# Fitting a nanobody to the helix and strand edge of a DUF4160 protein

A protein surface that mixes hydrocarbon with charge poses a double problem: a binder must cover the nonpolar patches without stranding the polar groups beside them. The target here, a DUF4160 domain-containing protein from Longimicrobium, offered such a surface. Leucines and alanine lay among charged residues on a helix, next to a strand with backbone groups available for hydrogen bonding.

Target sequence: MPVVLREDGWKFVIYPNDHPPPHVHVRRAGGIRVKVLLPHSGESVRIVWFRDGPPLEAARAGLLVEKHADVLLAAWERIHGLP

Starting nanobody (VHH): QVQLVESGGGPVEAGGSLRLSCAASGRNISKYAMAWFRQAPGKEREFLSVLFPGRNSASIADSVKGRFTMSRDPAKITVYLQMNGLKPEDTAVYYCAAIGPSYSSSSGNPDAGVDWGQGTQVTVSS

A model of the two together, with the target as the first chain:
């Protein structure tokens, strides 16, 4: 599992075979899974979907993605060879 | 604590539109996620949308995608929920929430660090 960042039990995953737009999968062990768009081309951080957890936890995952947006976008670009 | 006041609810006919407002005061909310929820009688609170700090594009729940949109004023002290194509099943109390930047897993409480408004009633008649 290609984890690019860990914080407070959260794992941030970027799969090499995923398609644009840039995004990250955020998860906690035994709990919520969230797909979050990374900021790109003037677009904001945005929750695409979430499963196996309450909506408020999904919102918190989104806040963590916003906090680490630059690191996560750089990881996306490194993995997919794109800016 | 963030103080939130919702307004703009009321009776509306099916197919109609309403624009809800949520005014924030008390603290600087520049680092808060702002969200809309609703609760129909006898049901659990349902997530509708969230808008993250520094962004103008909101995440919308699938159940209302295409009908509801969330936005923020330029001064970033008021958030809005535009509701179009209203149906009787949209009847509920609508709540605004401010979700703080500090996250603590120690409590296990999913509502920890969340400030809620008093709610505004939306009633959609057929």
């Amino acid at each position: 599992m290609p984890v690019v960042l860990r914080e407070d039990g959260w794992k941030f995953v970027i799969y090499p075979n995923d398609h644009p737009p840039p995004h990250v999968h955020v998860r906690r062990a035994g709990g919520i899974r969230v797909k979050v768009l990374l900021p790109h081309s003037g677009e904001s951080v945005r929750i695409v979907w979430f499963r196996d957890g309450p909506p408020l936890e999904a919102a918190r995952a989104g806040l963590l993605v916003e906090k680490h947006a630059d690191v996560l976008l750089a990881a996306w670009e490194r993995i997919h060879g794109l800016p | 604590q963030v103080q939130l006041v919702e307004s703009g609810g009321g009776p509306v006919e099916a197919g109609g539109s309403l624009r809800l407002s949520c005014a924030a005061s008390g603290r600087n909310i520049s680092k808060y996620a702002m969200a809309w929820f609703r609760q129909a009688p006898g049901k659990e609170r349902e997530f509708l949308s969230v808008l993250f700090p520094g962004r103008n594009s909101a995440s919308i729940a699938d159940s209302v995608k295409g009908r509801f949109t969330m936005s923020r004023d330029p001064a970033k002290i008021t958030v809005y929920l535009q509701m179009n194509g209203l149906k009787p099943e949209d009847t509920a109390v609508y709540y605004c929430a401010a979700i703080g930047p500090s996250y603590s897993s120690s409590s296990g409480n999913p509502d920890a660090g969340v400030d809620w408004g008093q709610g505004t009633q939306v009633t959609v008649s057929s």

All structures and binding effects described here were computed, and none was measured. Residues are numbered sequentially along each chain, not by an antibody scheme.

In the starting model, the binder's CDR2 residue F52 lay between the target's strand (V45, I47) and helix (A59, G62, L63). The binder's A33 and P53 also met target L63, while its F37, I99 and V114 gathered around target L56. Polar links ran from binder R55 to target E66, from binder S59 to the target I47 backbone, and from the binder A112 backbone to target R60. This design was the first lead. Each variant was made from the current lead and compared with it.

## R55K/N56D

The computed effect of R55K/N56D was negative for binding. In CDR2, R55 had formed a salt bridge with target E66 and rested against target P39 and S44, while N56 only grazed S44. The variant could not be placed reliably. Lysine keeps the charge but lacks arginine's broad hydrogen-bonding group, and aspartate adds a negative charge near an acidic patch. Either could have been responsible, and both were dropped.

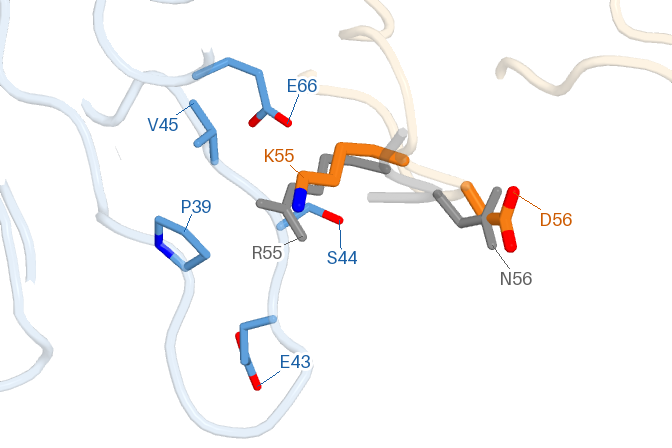
R55K/N56D near target P39, E43, S44, V45 and E66, with old side chains in gray, new ones in orange and target residues in blue. Each close-up shows one of several predicted models, with close polar atoms joined by dashes; the description keeps to bonds found in a majority of the models.

## F52W/A112W

Under F52W/A112W, the predicted interface became much weaker. F52 had spanned the target's strand and helix, and A112 in CDR3 had hydrogen-bonded to target R60 through its backbone. No dependable binding mode emerged with the tryptophans. Their bulk may have crowded the interface, though the blame could not be divided between them.

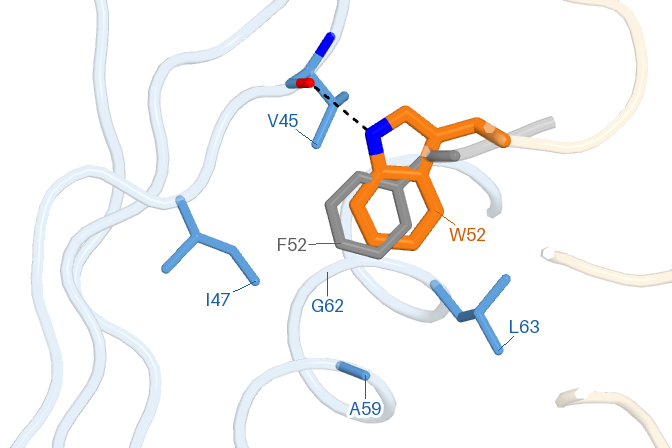
F52W beside target V45, I47, A59, G62 and L63.

## F52Y/Y103W

F52Y/Y103W was a probable large impairment. The mutations added a hydroxyl to the ring at 52 and enlarged the CDR3 aromatic that had leaned against target R60. Aromatic rings often pair well with arginine, but this variant's placement was too uncertain to reveal any new contacts. The starting design remained the lead.

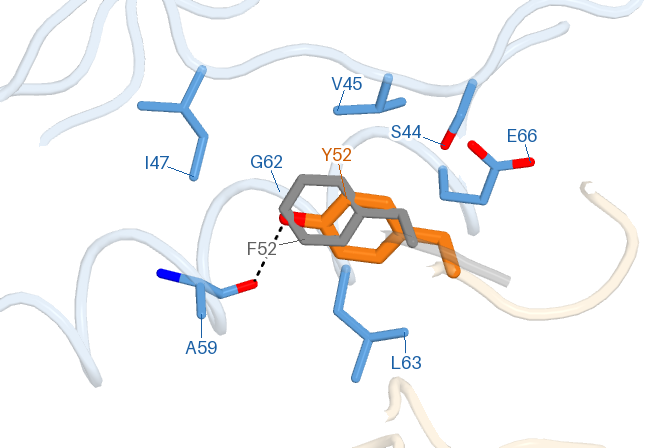
F52Y among target S44, V45, I47, A59, G62, L63 and E66.

## S59V

When S59V was applied, predicted binding went down. The serine in CDR2 had hydrogen-bonded to the backbone of target I47, and the valine variant settled into no trustworthy arrangement. Valine has no hydroxyl, so the likely cost was covering a backbone polar group without giving it a partner.

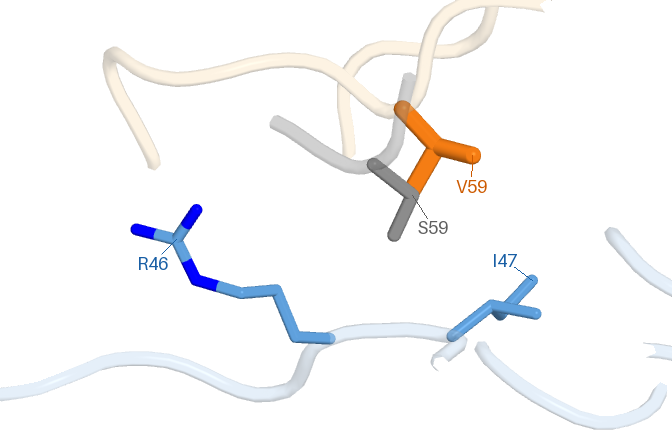
S59V next to target R46 and I47.

## F52W

Computed alone against the lead, F52W was negative for binding. Phenylalanine's contacts with target V45, I47, A59, G62 and L63 gave way to an uncertain docking. The larger indole may not have fitted between strand and helix. This mutation was thus unfavorable even without A112W, although the pair had fared worse.

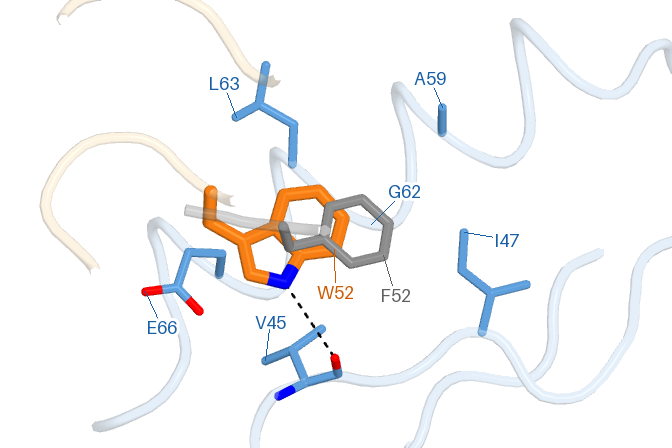
F52W against target V45, I47, A59, G62, L63 and E66.

## A33V

Under A33V, the modelled interface became weaker. The CDR1 alanine had touched target L63, and with valine the binder lost its well-defined position. Extra hydrocarbon helps only where there is room, and a branched side chain may have been too much for this close approach to the helix.

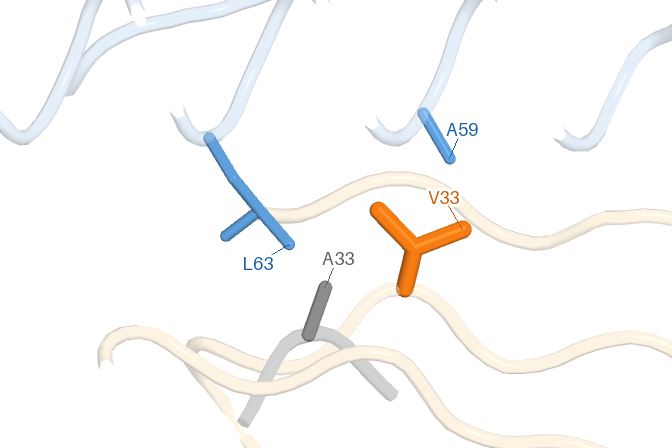
A33V facing target A59 and L63.

## F52Y

F52Y alone was a probable impairment. The phenylalanine had occupied a largely nonpolar setting, and the tyrosine variant gave no reliable complex. Its hydroxyl may have needed more space or a hydrogen-bond partner. With this mutation also discarded, the lead was still the starting design.

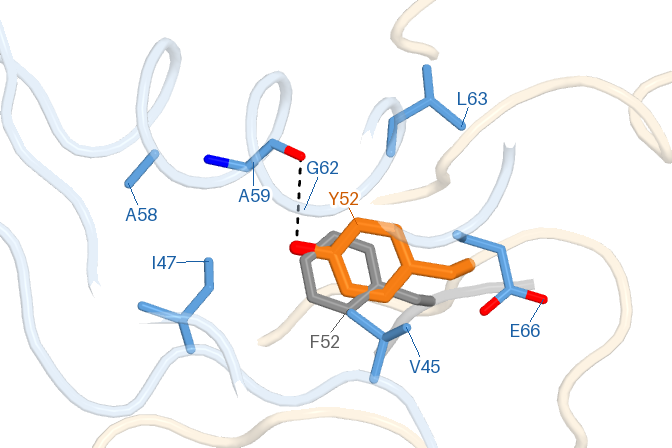
F52Y near target V45, I47, A58, A59, G62, L63 and E66.

## D111E/G113A

With D111E/G113A applied, predicted binding stayed flat. Both CDR3 residues had been marginal, with D111 brushing target L56 and R60, and G113 brushing R60. Neither replacement held a lasting contact, so the longer acid gained no salt bridge to the arginine. These modest changes at the rim were not kept.

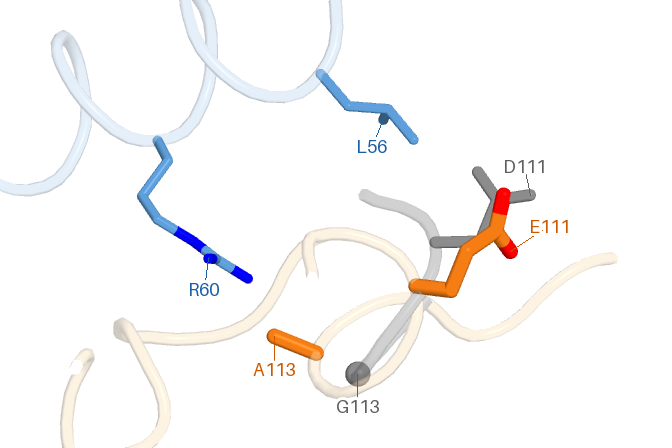
D111E/G113A near target L56 and R60.

## S59T

The computed effect of S59T was positive for binding. Threonine preserved serine's hydrogen bond to the target I47 backbone and added packing against that residue. Nearby, the binder's S57 backbone gained a hydrogen bond to target S44.

Valine has nearly the same shape as threonine yet had fared worse than serine. This suggested that an added methyl paid off here only while the hydroxyl remained. The S59T variant became the current lead.

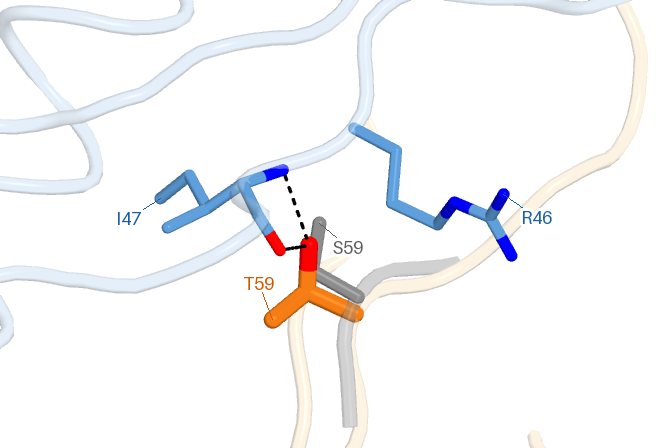
S59T alongside target R46 and I47.

## P110L

Under P110L, the predicted interface became neither stronger nor weaker. This CDR3 position kept its backbone hydrogen bond to target R60, and the leucine also reached target P54. That added contact may have been too peripheral to matter, or offset by the loss of proline's rigidity. The mutation was left out.

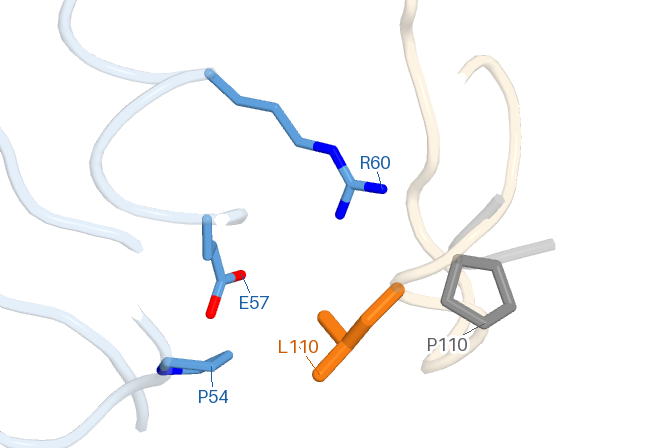
P110L near target P54, E57 and R60.

## P101L

P101L was a probable improvement. The CDR3 proline had only skimmed target L63, whereas leucine lay against both L63 and L64. The longer nonpolar side chain plausibly covered more of the helix's exposed hydrocarbon. It was carried forward, making S59T/P101L the current lead.

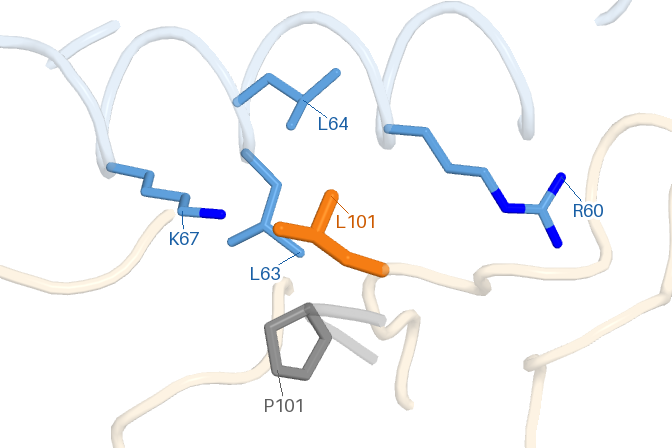
P101L with target R60, L63, L64 and K67, showing the old binder laid onto the new pose.

## N56L/G113R

When N56L/G113R was applied, predicted binding fell sharply. N56 in CDR2 and G113 in CDR3 had made faint contact with target S44 and R60, respectively. Neither new side chain engaged the target consistently, and the binder shifted. An arginine near R60 could have been repelled, or the loops could have changed shape, but neither mutation was tested alone.

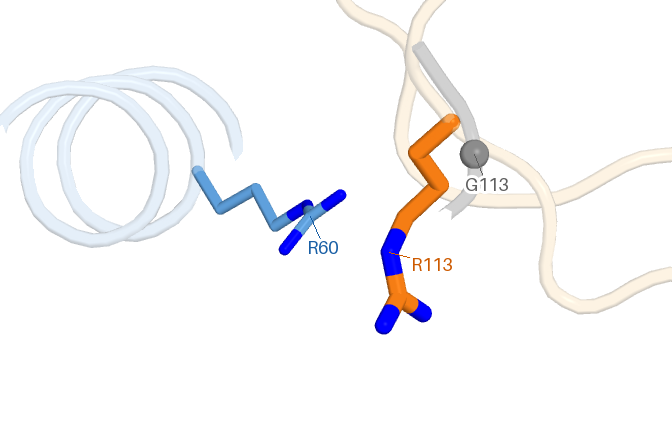
G113R near target R60.

## R55M

Against the current lead, R55M was computed to be strongly negative for binding. In this lead, R55 lay against target G42 and S44 without its earlier salt bridge, and methionine instead met S44 and V45. That small exchange did not explain so large a loss. A positive charge may still have been useful near the target's E43 and E66, and arginine was retained.

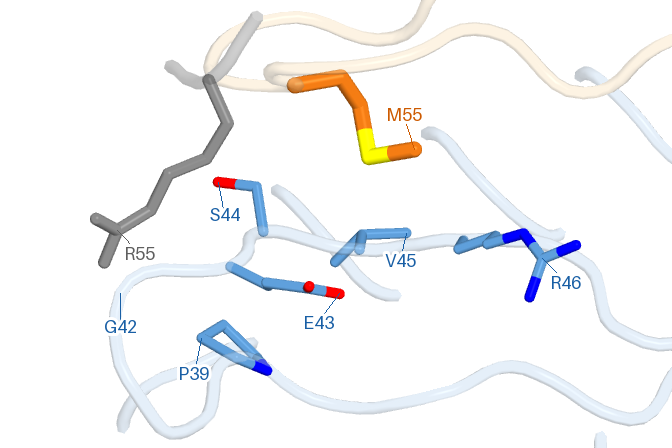
R55M among target P39, G42, E43, S44, V45 and R46.

## G100D

Under G100D, the modelled interface became far weaker. The CDR3 glycine had been just within reach of target L63, and the aspartate variant had no convincing placement. A carboxylate is costly to bury beside leucine, and the loop may also have depended on glycine's flexibility.

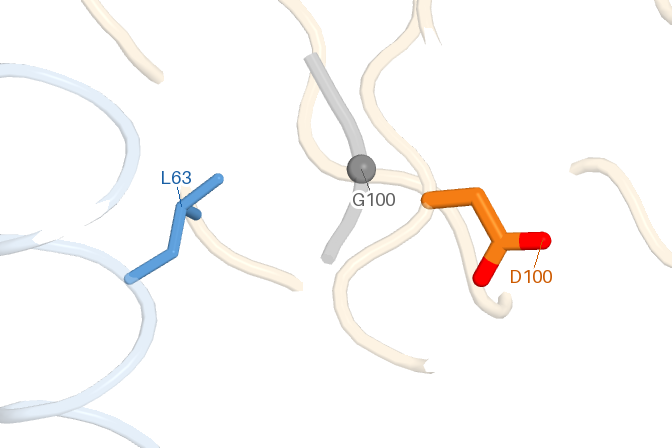
G100D beside target L63.

## P53L/D111V

P53L/D111V was a probable large impairment. P53 in CDR2 had sat against target L63 and E66, while D111 had lightly touched target L56 and R60. Both replacements lost regular contact. Elsewhere, binder S57 met target S44, binder Y103 hydrogen-bonded to target E7, and binder P110 met target D8, evidently without compensating. Losing proline may have loosened CDR2, although D111V could also have contributed.

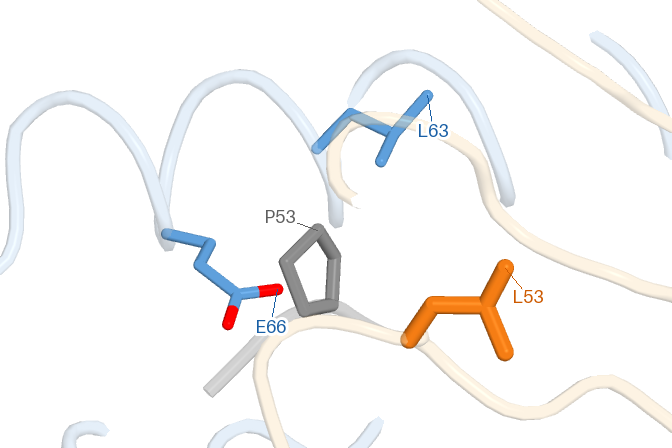
P53L near target L63 and E66.

## F52E

With F52E applied, predicted binding dropped steeply. Glutamate replaced the ring between the target's strand and helix, and the resulting complex was too uncertain to interpret. Burying a charge among nonpolar residues, close to target E66, was the likely penalty. The lead remained S59T/P101L.

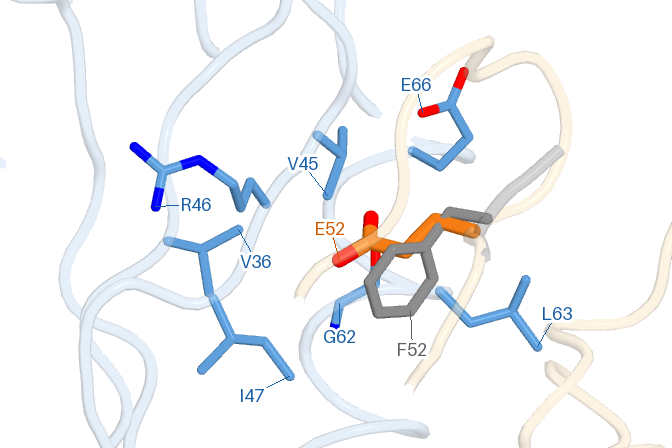
F52E with target V36, V45, R46, I47, G62, L63 and E66, showing the variant laid onto the earlier design's pose.

## F52G/S107T

The computed effect of F52G/S107T was positive for binding. Glycine gave up the ring's broad contacts and merely grazed target L63, while CDR3 position 107 had no persistent target contact before or after.

The binder moved into a different pose. Its framework F47 gained target I47 and A59, and its V50 also reached A59. In exchange, binder P53 and L101 left target L63, and T59 lost its hydrogen bond to the target I47 backbone.

Larger or charged residues at 52 had all been unfavorable, so one reading was that emptying the position let other nonpolar groups move in. S107T was never separated from F52G, however, so the gain belonged to the pair. Both entered the current lead.

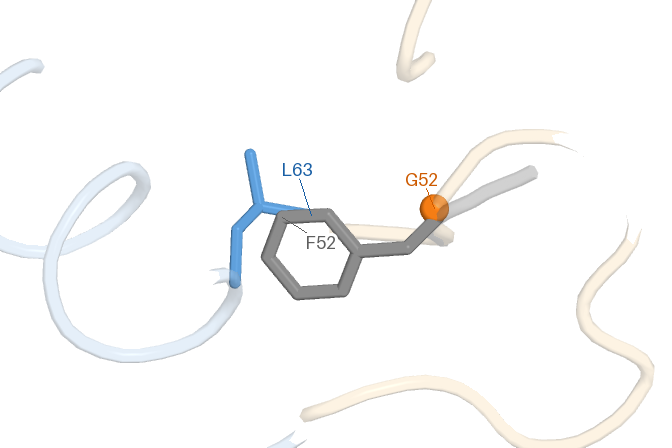
F52G near target L63, with the old binder laid onto the new pose.

## R55M in the F52G/S107T background

Under R55M, the predicted interface became weaker. In the shifted lead, R55 again formed a salt bridge with target E66, which methionine scarcely reached. Binder T59 gained backbone and side-chain hydrogen bonds to E66, but these apparently did not replace the charge pair. Methionine had now been unfavorable in both backgrounds, and arginine stayed.

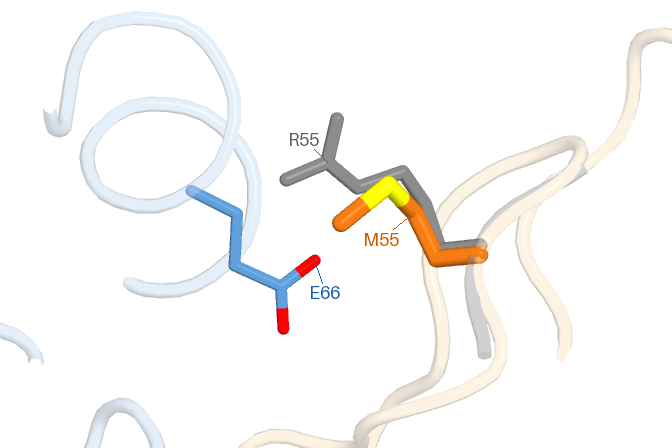
R55M beside target E66.

## What this target wants from a binder

The best design carried F52G/S59T/P101L/S107T. It was predicted to bind far better than the start, with a confidently modelled interface.

Final sequence: QVQLVESGGGPVEAGGSLRLSCAASGRNISKYAMAWFRQAPGKEREFLSVLGPGRNSATIADSVKGRFTMSRDPAKITVYLQMNGLKPEDTAVYYCAAIGLSYSSSTGNPDAGVDWGQGTQVTVSS

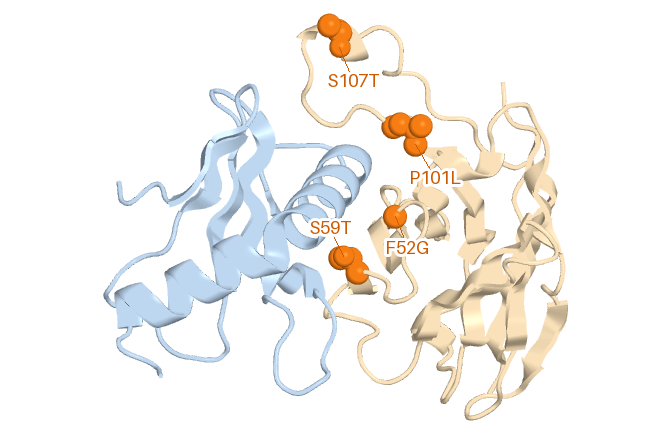
The final complex, with the target in pale blue, the binder in pale orange and side chains that differ from the start as orange spheres.

The predictions favored nonpolar cover along the target's helix. Binder F37, I99 and V114 surrounded target L56, and binder F47 spanned target I47, P55 and A59. Target L63 was covered by a small A33, together with the binder's V50 and Y103, the last also reaching target L64.

Along the target's strand, they favored backbone pairing. Binder I60 made main-chain hydrogen bonds with target V45 and I47, and binder D62 did so with I47. The backbones of binder A58 and S105 bonded to target S44 and D8, respectively. Charge pairs flanked this surface, joining binder R55 to target E66 and binder D62 to target R46, although binder K65 also placed a like charge near R46. Many of these positions were never mutated, so their roles rested on the model alone.

Among the binder positions tested, the predictions favored arginine at 55, threonine at 59, leucine at 101, and glycine at 52 paired with threonine at 107. T59 and L101 had earned their places before the pose changed. By the end, T59 rested against target V45 and I47, and L101 was no longer among the main contacts.

The predictions argued against a larger ring or an acid at 52, valine at 33 or 59, aspartate at 100, and methionine at 55. Overall, they favored a close nonpolar fit to the helix, with partners for the target's backbone groups and charges, over simply adding bulk.